# An antibody Fv against a DUF6892 protein

The surface this antibody covered was rich in acidic residues and spanned helices bearing aromatic and aliphatic side chains, a group of strands, and several loops. It belonged to a DUF6892 domain-containing protein from Pseudomonadota, of which the sequence below may be a single domain.

Target: MNDNLKLLVLGWLYLEDEMIKSQLDNIHAMGFQDLIYGDNKKYAWFACIPEVRERILAIEISDKQLARVDYLSGECCDTHSMIMPNWDGTGDEFDLESFEGIEKLTNLKCLELLQLEKVIDGHKLLEMQLTEINSCEGLSDAIVIELERRGVVFS

Starting Fv: VH: EVQLVESGGGLVKPGGSLRLSCAASGFHFRYKFMNWVRQAPGKGLEWVGRINPGSNNPPTDYAAPVKGRFTISRDDSKNTLYLQMNSLKSEDTAVYYCTTDISISSSGSYKQYWGQGTLVTVSS VL: QSVLTQPPSVSGAPGQRVTISCTGSSSNIVDRYLIYWYQQLPGTAPKLIIYGNSNRPSGVPDRFSASKSGPSASLAITGLQAEDEADYYCQSGGSIFVKVSVFGTGTKVTVL

Predicted starting complex, target first:
């Protein structure tokens, strides 16, 4: 699964799955925010914390957990806030670059608020059962036309 | 267009109960964190509580003055947020707003919606 | 028991600069969380004017700016105009580690 896609999936599962929530809470409890805020400051104010990103991406997600994901959004995501505590939704650090692994989200219906201009494999969305794509940018016109032809609502 | 419309405000005696509703339209209510915020007449804003999105039994969080007395719930099939207020006190007198959390798109725009408010008066 | 303290009022003549502080009862409430600013005109719902510490929503004039340093955040209004007379609130939010949200005590801006 593409790393930035996995971060979005884990961000949604944080709200829906107690095992994922517990693993993310344990990573947060290690106190890596102190590398930005503490006396042992290592990273700049708006920097990502690589130690947090690595640990979050090491979390394994079961097929049963993946089946619970029906929505992905680029808005305020808890995994993003753990990795980049001062992240405000701007910049491109968490923009999707690939839909690799998206086919494992067998119940995914809606995408919202995603910047997709860097995505190289947008055709993978044609293999999904999406019903809506809302406020997303950068998907190629050819893919948009075909998704609309198949009944996907863009707004 | 996005709309949040609060209703159910009114006059109630101390110790009484009241249920507020917030009807949502024009956005995907099911996926949004929702909040109640109140403002006593001539006073500042006070966050009351929040309910997570998600399926069954979404988590809620409350400000200390209302914890144990107020309950936030949602009905995603009706796009409606609720605030059940029990054991009401005179200090609960306020305009109650429903709001979304602030959503920031990857293109840098923001979204937050507020209702018009509904007045709750707790008085003998 | 987190509190965001603002001055009760500030005032300025048209064209002047005013600043509004927002200081946490502990350094964590401001330092580790995103700060938002709202303008509330009389008889209306609050309007977001700053999100994510320093960003302006579309349609908010560039004479509004904000910054954050340590336990304190600040909103500045330059080129003060009559329509800027309102109540202003900071808010701490946007983190999974703060289960509650906190508004500041509020500041009335008066244009002289």
């Amino acid at each position: 699964m593409n790393d930035n896609l996995k971060l979005l999936v884990l961000g949604w599962l944080y709200l829906e799955d107690e095992m994922i929530k517990s693993q993310l809470d344990n990573i947060h409890a290690m106190g890596f925010q102190d590398l930005i805020y503490g006396d042992n400051k290592k990273y700049a104010w708006f920097a990502c914390i690589p130690e947090v990103r690595e640990r979050i991406l090491a979390i394994e997600i079961s097929d049963k957990q993946l089946a619970r994901v029906d929505y992905l959004s680029g808005e305020c995501c808890d995994t993003h806030s753990m990795i980049m505590p001062n992240w405000d939704g701007t910049g491109d650090e968490f923009d999707l670059e690939s839909f690799e692994g998206i086919e494992k989200l067998t119940n995914l219906k809606c995408l919202e608020l995603l910047q997709l201009e860097k995505v190289i494999d947008g055709h993978k969305l044609l293999e999904m059962q999406l019903t809506e794509i809302n406020s997303c940018e950068g998907l190629s016109d050819a893919i948009v036309i075909e998704l609309e032809r198949r009944g996907v609502v863009f707004s | 267009e996005v709309q949040l419309v609060e209703s159910g405000g009114g006059l109630v005696k101390p110790g009484g109960s009241l249920r507020l509703s917030c009807a949502a339209s024009g956005f995907h209510f099911r996926y949004k964190f929702m909040n109640w915020v109140r403002q006593a007449p001539g006073k500042g804003l006070e966050w009351v509580g929040r309910i997570n999105p998600g399926s069954n039994n979404p988590p809620t969080d409350y400000a200390a003055p209302v914890k144990g007395r107020f309950t936030i719930s949602r009905d995603d099939s009706k796009n409606t947020l609720y605030l059940q207020m029990n054991s009401l006190k005179s200090e609960d007198t306020a305009v109650y707003y429903c709001t979304t959390d602030i959503s920031i798109s990857s293109s840098g725009s923001y979204k937050q919606y507020w209702g018009q408010g509904t007045l709750v008066t707790v008085s003998s | 028991q987190s509190v965001l303290t603002q001055p009760p009022s500030v005032s300025g003549a048209p064209g002047q600069r005013v600043t509004i502080s927002c200081t946490g009862s502990s350094s964590n409430i401001v330092d580790r969380y995103l700060i938002y600013w709202y303008q509330q005109l009389p008889g209306t719902a609050p309007k977001l004017i700053i999100y994510g510490n320093s960003n302006r929503p579309s349609g908010v004039p560039d004479r509004f700016s904000a910054s954050k340093s340590g336990p304190s955040a600040s909103l500045a209004i330059t080129g003060l105009q009559a329509e800027d007379e309102a109540d202003y609130y900071c808010q701490s939010g946007g983190s999974i580690f703060v289960k509650v949200s906190v508004f500041g005590t509020g500041t009335k801006v008066t244009v002289l």

All structures and outcomes here were computed, and none came from an experiment. Binder residues carry H: for the heavy chain or L: for the light chain, and target residues have no prefix. Numbering is sequential along each chain, not by an antibody scheme. Each design was made from the current lead, initially the starting Fv, and compared with it.

## CDR-H2, CDR-H3 and the acidic loops

H:P53L with H:S103I made predicted binding much weaker. H:Pro53 had rested against Trp12 and Leu15 on the target's helical surface, while H:Ser103 had lain against Glu75 and hydrogen-bonded to it. Leucine is bulkier than proline and restrains the backbone less, and isoleucine has no hydroxyl to offer a carboxylate. Either might have mattered, but the mutant could not be placed reliably on the target, so its contacts were unknown.

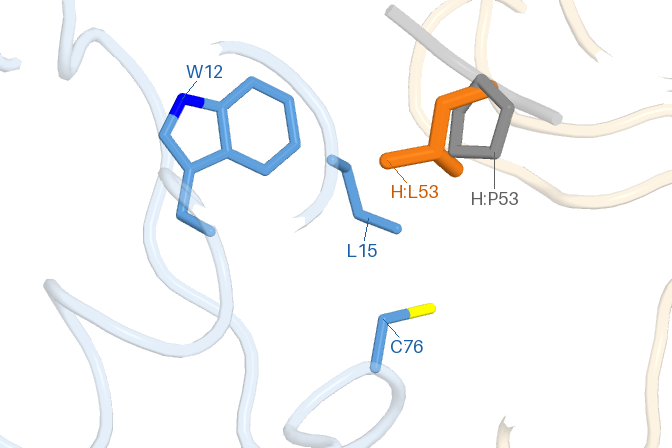
H:P53L is shown with target Trp12, Leu15 and Cys76, the old side chain in gray, the new one in orange and the target's residues in blue. Dashes in these pictures mark polar contacts in a single prediction; a bond that most other predictions lack is treated as absent in the text.

H:S107D was evaluated next, and the prediction was strongly unfavorable. This CDR-H3 serine had hydrogen-bonded to Glu137. No trustworthy complex emerged, but repulsion was a reasonable inference, since aspartate would put a negative charge where a neutral hydroxyl had met an acid.

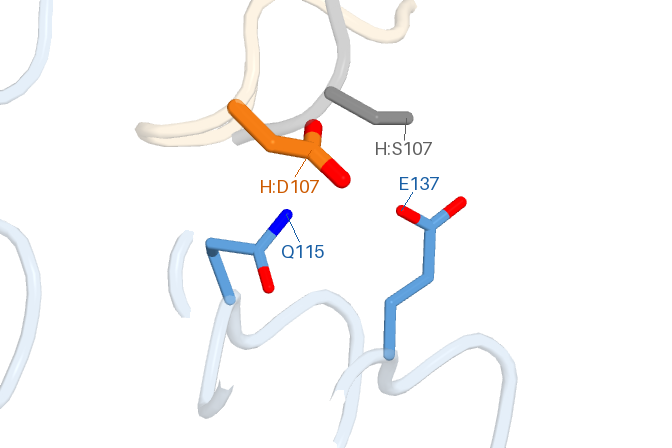
H:S107D is shown with target Gln115 and Glu137.

Predicted affinity after H:I102L and H:I104E turned out lower. Within CDR-H3, H:Ile102 had only grazed Cys76, whereas H:Ile104 had leaned on Asp88 and Gly89. Glutamate beside Asp88 could have been repelled, though the binding geometry was uncertain and the two mutations were never separated.

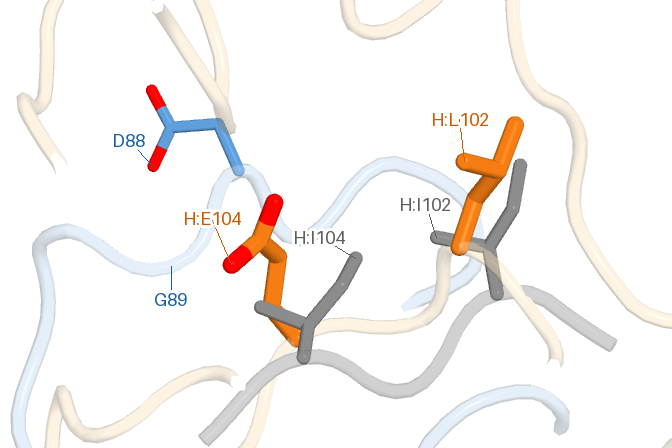
H:I104E and H:I102L are shown with target Asp88 and Gly89.

H:S107P weakened the modelled affinity, again with no dependable structure. Proline lacks the hydroxyl that had reached Glu137, and it stiffens the backbone. Since it is uncharged, repulsion could not be the whole story at this position, where hydrogen bonding or flexibility probably mattered too. The starting Fv remained the current lead.

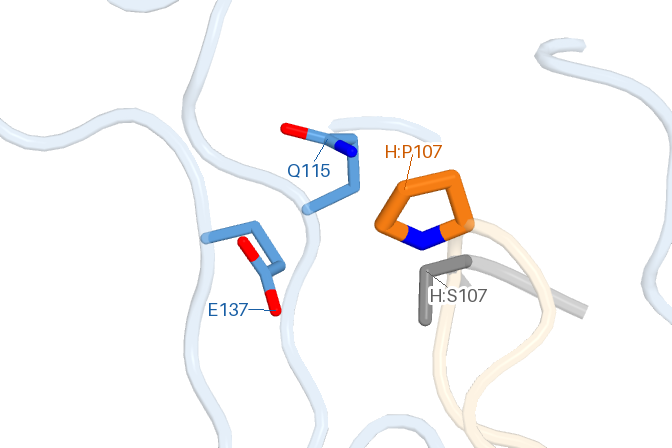
H:S107P is shown with target Gln115 and Glu137.

## The strands and the surrounding CDRs

The variant carrying H:H28R and L:D31E, modelled with the target, appeared to be a stronger binder and became the current lead. In CDR-H1, H:His28 had hydrogen-bonded to the strand residues Glu132 and Asn134. Arginine instead lay along Glu132 and formed a salt bridge with it. L:Glu31 in CDR-L1 only brushed Tyr37 and Trp45, as the aspartate had, and L:Phe97 gained contact with Tyr14. Arginine's length and charge plausibly suited Glu132, but neither mutation could be credited alone.

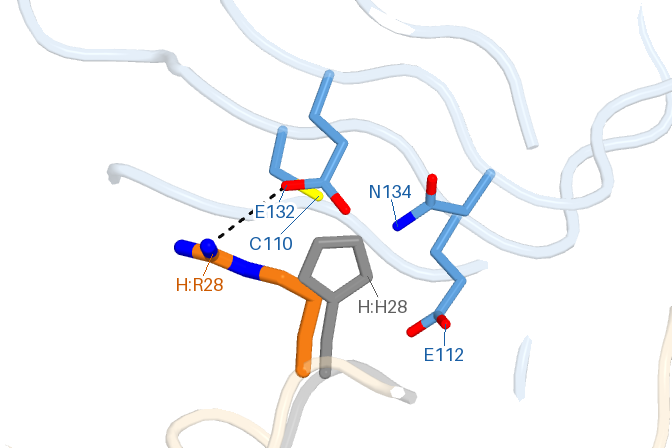
H:H28R is shown with target Cys110, Glu112, Glu132 and Asn134.

H:G54H with H:S105G made predicted binding stronger, and both were carried forward. In CDR-H2, the glycine had just reached Glu16, and histidine made only glancing contact with Leu15 and Glu16. In CDR-H3, H:Ser105 had pressed against Leu113, whereas glycine skimmed Gly74, Glu75, Gly89 and Leu113.

The clearer changes lay elsewhere. H:Tyr31 now sat against Asp70 and hydrogen-bonded to it, and H:Ser55 gained a backbone hydrogen bond to Glu16, while L:Phe97 left Tyr14. Glycine may have let CDR-H3 settle differently, although the pair was not tested separately.

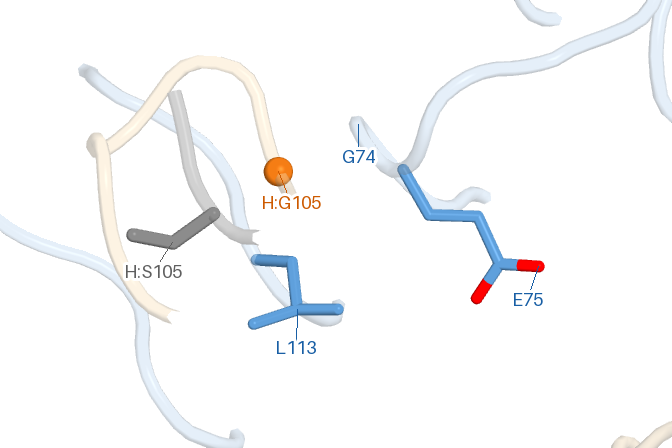
H:S105G is shown with target Gly74, Glu75 and Leu113.

For L:I29D, the computed effect on binding was about neutral, and it was not kept. Neither isoleucine nor aspartate at this CDR-L1 position made lasting contact with the target, though nearby L:Glu31 came to rest on Tyr37. The added charge was probably tolerated because it lay away from the interface.

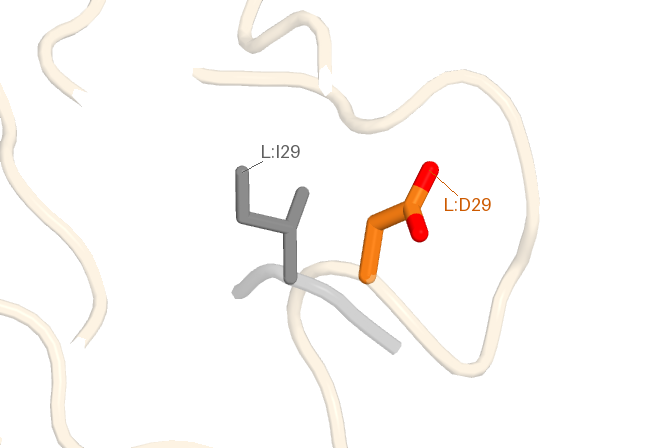
L:I29D is shown, with no target residue near enough to draw.

Predicted affinity following H:R28L was higher, giving a new current lead. Leucine kept the packing against Glu132 but could not make the salt bridge. As a lone mutation, it showed that this charge pair was dispensable in the model. Exposed salt bridges often gain little once the costs of shedding water and immobilizing a long side chain are paid, so a compact nonpolar contact may have served better.

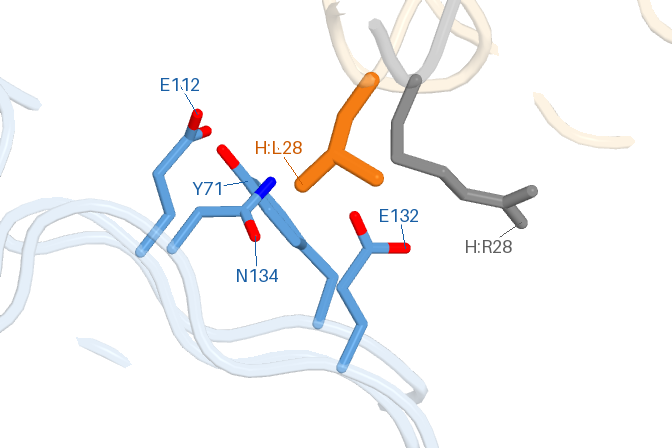
H:R28L is shown with target Tyr71, Glu112, Glu132 and Asn134.

H:L28H with H:N52R sharply weakened the expected affinity. The restored histidine still packed against Glu132 and added a hydrogen bond. In CDR-H2, asparagine had been in slight contact with Leu15, and arginine was similarly loose against Tyr14 and Leu15. H:Pro53 gained packing on Leu15 and H:His54 hydrogen-bonded to that residue's backbone, while H:Tyr31 lost Cys110. These contacts did not readily explain so large a drop. A bulky charge beside a hydrophobic patch was one suspect, and the loss of leucine another.

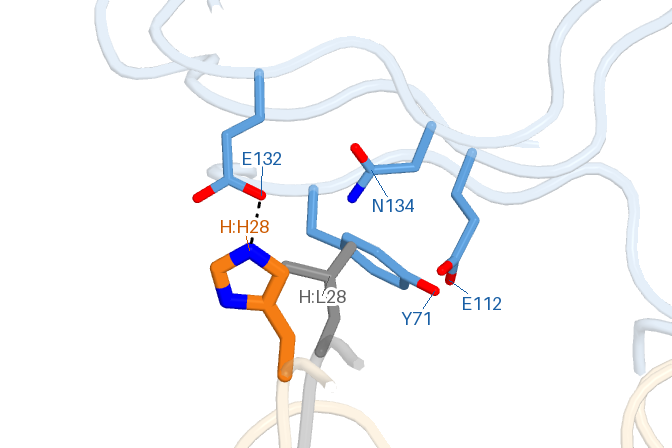
H:L28H is shown with target Tyr71, Glu112, Glu132 and Asn134.

## CDR-H3 and the aromatic contacts

Modelled in the complex, the H:G105D and H:S107E variant looked like a far weaker binder. H:Gly105 had skimmed Gly74, Glu75, Trp87, Gly89 and Leu113, but aspartate retained only a faint touch on Leu113. H:Ser107, by then just grazing Gly89, Gln115 and Glu137, became a glutamate with no persistent contact. Farther away, H:Tyr31 lost Asp70, and H:Arg30 lost the salt bridge it made with Glu16 in the current lead. As with H:S107D, negative charge facing acidic loops was a likely cause, here perhaps shifting the whole Fv.

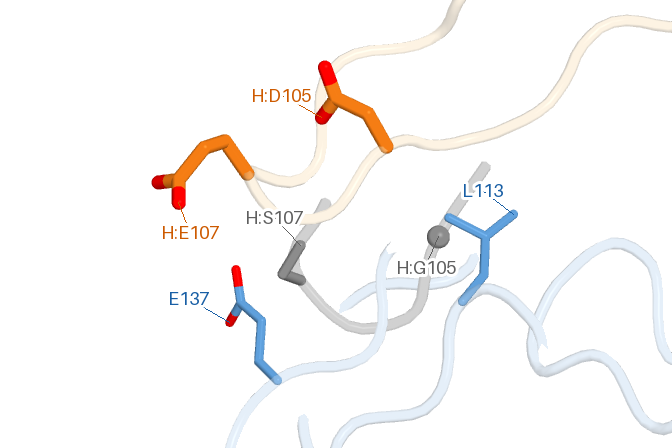
H:G105D and H:S107E are shown with target Leu113 and Glu137, the old binder laid onto the new pose.

H:S107N with L:F97S made essentially no difference to predicted binding. Asparagine engaged more fully than serine had, nestling against Leu113, Leu114, Gln115 and Glu137 and hydrogen-bonding to the backbone of Ser135. In CDR-L3, L:Phe97 had covered target His28 and Met82, whereas serine scarcely reached His28. L:Ile96 picked up His28, and H:Gly108 lost its backbone hydrogen bond with Gly89. Gains and losses may have cancelled. Neither mutation was kept, but a neutral polar side chain seemed acceptable at H:107.

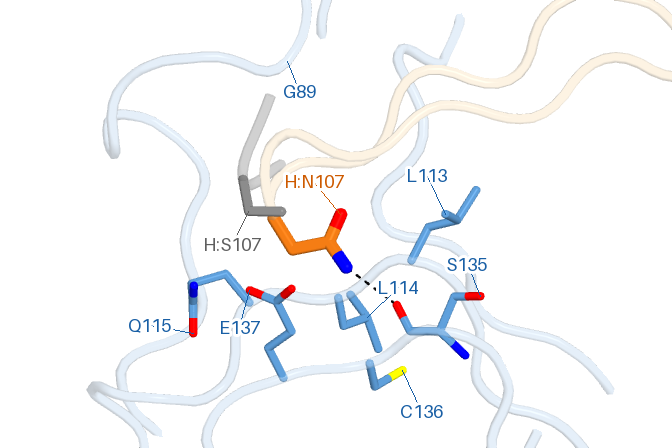
H:S107N is shown with target Leu113, Leu114, Gln115, Ser135 and Glu137.

H:Y31R with L:E31D drew a strongly unfavorable prediction. In CDR-H1, H:Tyr31 had packed against Trp12, Asp70, Tyr71 and Cys110, with a hydrogen bond to Asp70. Arginine kept Trp12 and Tyr71 and formed a salt bridge with Asp70, but lost Cys110. L:Asp31, like the glutamate, stayed marginal to Tyr37 and Trp45.

New packing of H:Ser107 on Glu137 and L:Leu34 on Asp88 came with losses: H:Arg30 parted from Glu16, H:Pro53 from Trp12, and H:Gly108 from Gly89. The tyrosine ring probably filled its partly aromatic site better than arginine could, though the light-chain reversion may also have contributed.

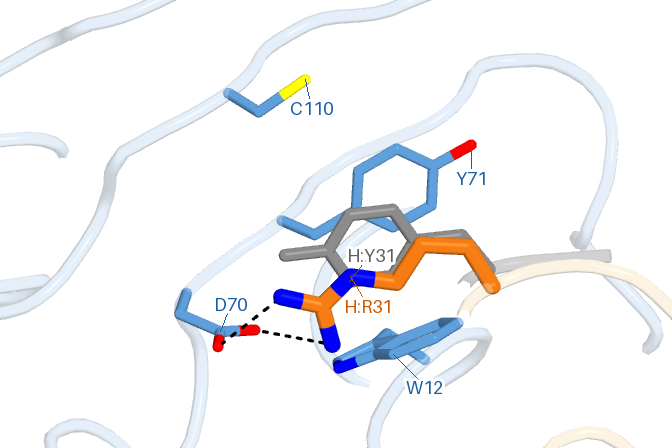
H:Y31R is shown with target Trp12, Asp70, Tyr71 and Cys110.

After H:I104L and H:S109T, computed affinity was about unchanged, and the current lead stood. H:Ile104 had shared a backbone-to-backbone hydrogen bond with Cys76, which leucine preserved. Threonine, like H:Ser109, only brushed Leu113. Both conservative mutations apparently left the local fit intact, in contrast to the earlier pair that put glutamate at H:104.

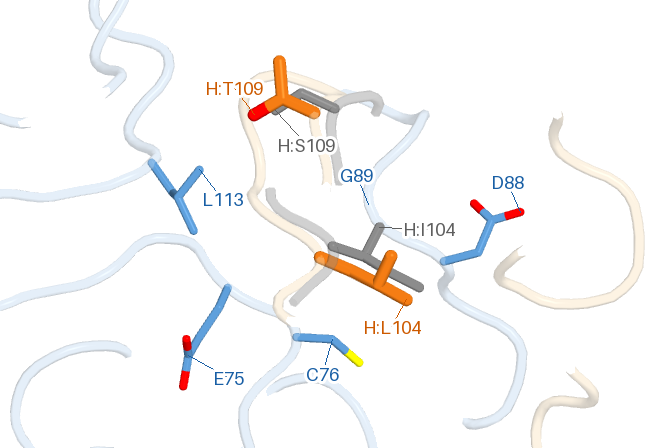
H:I104L and H:S109T are shown with target Glu75, Cys76, Asp88, Gly89 and Leu113.

H:S103G with H:G108P left the predicted affinity much as it was, and neither was adopted. Glycine gave up the serine's hydrogen bond and packing with Glu75, staying only loosely near Glu75 and Cys76. Proline, which has no backbone NH, lost the bond to Gly89 and just reached Glu137.

H:Ser106 also lost Gly74 and Trp87, and H:Lys111 its salt bridge with Glu112. In exchange, H:Ile104 packed against Trp87, H:Ser107 against Leu113 and H:Tyr110 against Glu75. CDR-H3 seemed to have found a comparable arrangement, so the missing serine hydrogen bond was unlikely by itself to explain the earlier result with H:P53L and H:S103I.

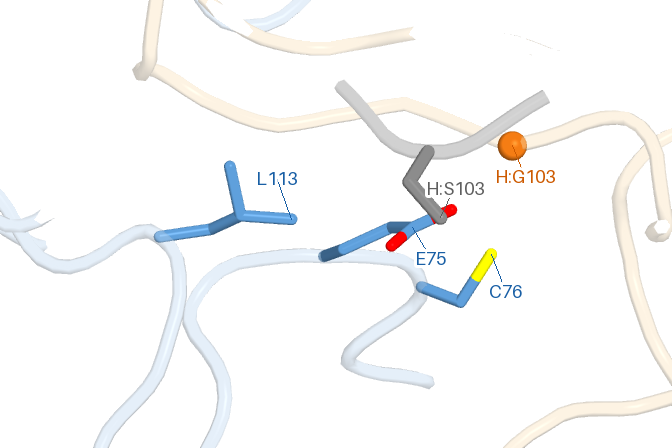
H:S103G is shown with target Glu75, Cys76 and Leu113.

## The whole interface

The best design was the one produced by H:R28L. Relative to the starting Fv it carried H:H28L, H:G54H, H:S105G and L:D31E. Its predicted binding was far stronger, and its interface was modelled with confidence.

Final Fv: VH: EVQLVESGGGLVKPGGSLRLSCAASGFLFRYKFMNWVRQAPGKGLEWVGRINPHSNNPPTDYAAPVKGRFTISRDDSKNTLYLQMNSLKSEDTAVYYCTTDISIGSSGSYKQYWGQGTLVTVSS VL: QSVLTQPPSVSGAPGQRVTISCTGSSSNIVERYLIYWYQQLPGTAPKLIIYGNSNRPSGVPDRFSASKSGPSASLAITGLQAEDEADYYCQSGGSIFVKVSVFGTGTKVTVL

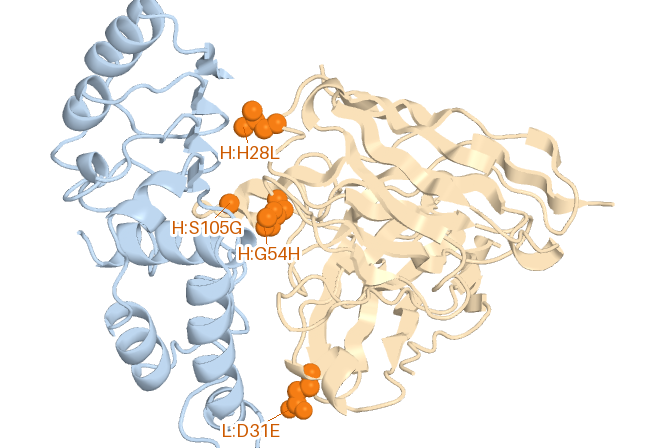
The whole final complex is shown with the target in pale blue, the binder in pale orange and the side chains that differ from the start as orange spheres.

In CDR-H1, the predictions favored leucine at H:28 against Glu132 and tyrosine at H:31 among Trp12, Asp70, Tyr71 and Cys110. Nearby, H:Pro53 and H:Phe33 covered Trp12 and Leu15. Positive side chains at H:30, H:32 and H:111 paired with Glu16 and Glu112, and H:Ser55 hydrogen-bonded to Glu16, although these positions were never mutated.

In CDR-H3, the predictions favored uncharged residues: serine or glycine at H:103, isoleucine or leucine at H:104, glycine at H:105, and serine or possibly asparagine at H:107. Much of this loop's grip involved backbone hydrogen bonds, through H:Ile104, H:Ser106 and H:Gly108.

The light chain contributed hydrophobic contacts from L:Ile96 to Tyr14 and Asp78 and from L:Phe97 to His28 and Met82, the latter possibly replaceable. It also paired L:Arg32 with Asp34, L:Asn55 with Asp88, and L:Lys68 with Trp45.

The predictions argued most consistently against acidic residues at H:104, H:105 and H:107, though only H:107 was tested alone, and there proline was also disfavored. Paired mutations suggested caution with arginine at H:31 or H:52, and with larger hydrophobic residues at H:53 or H:103. Acidic as this surface was, the predictions favored a close fit over simply adding salt bridges.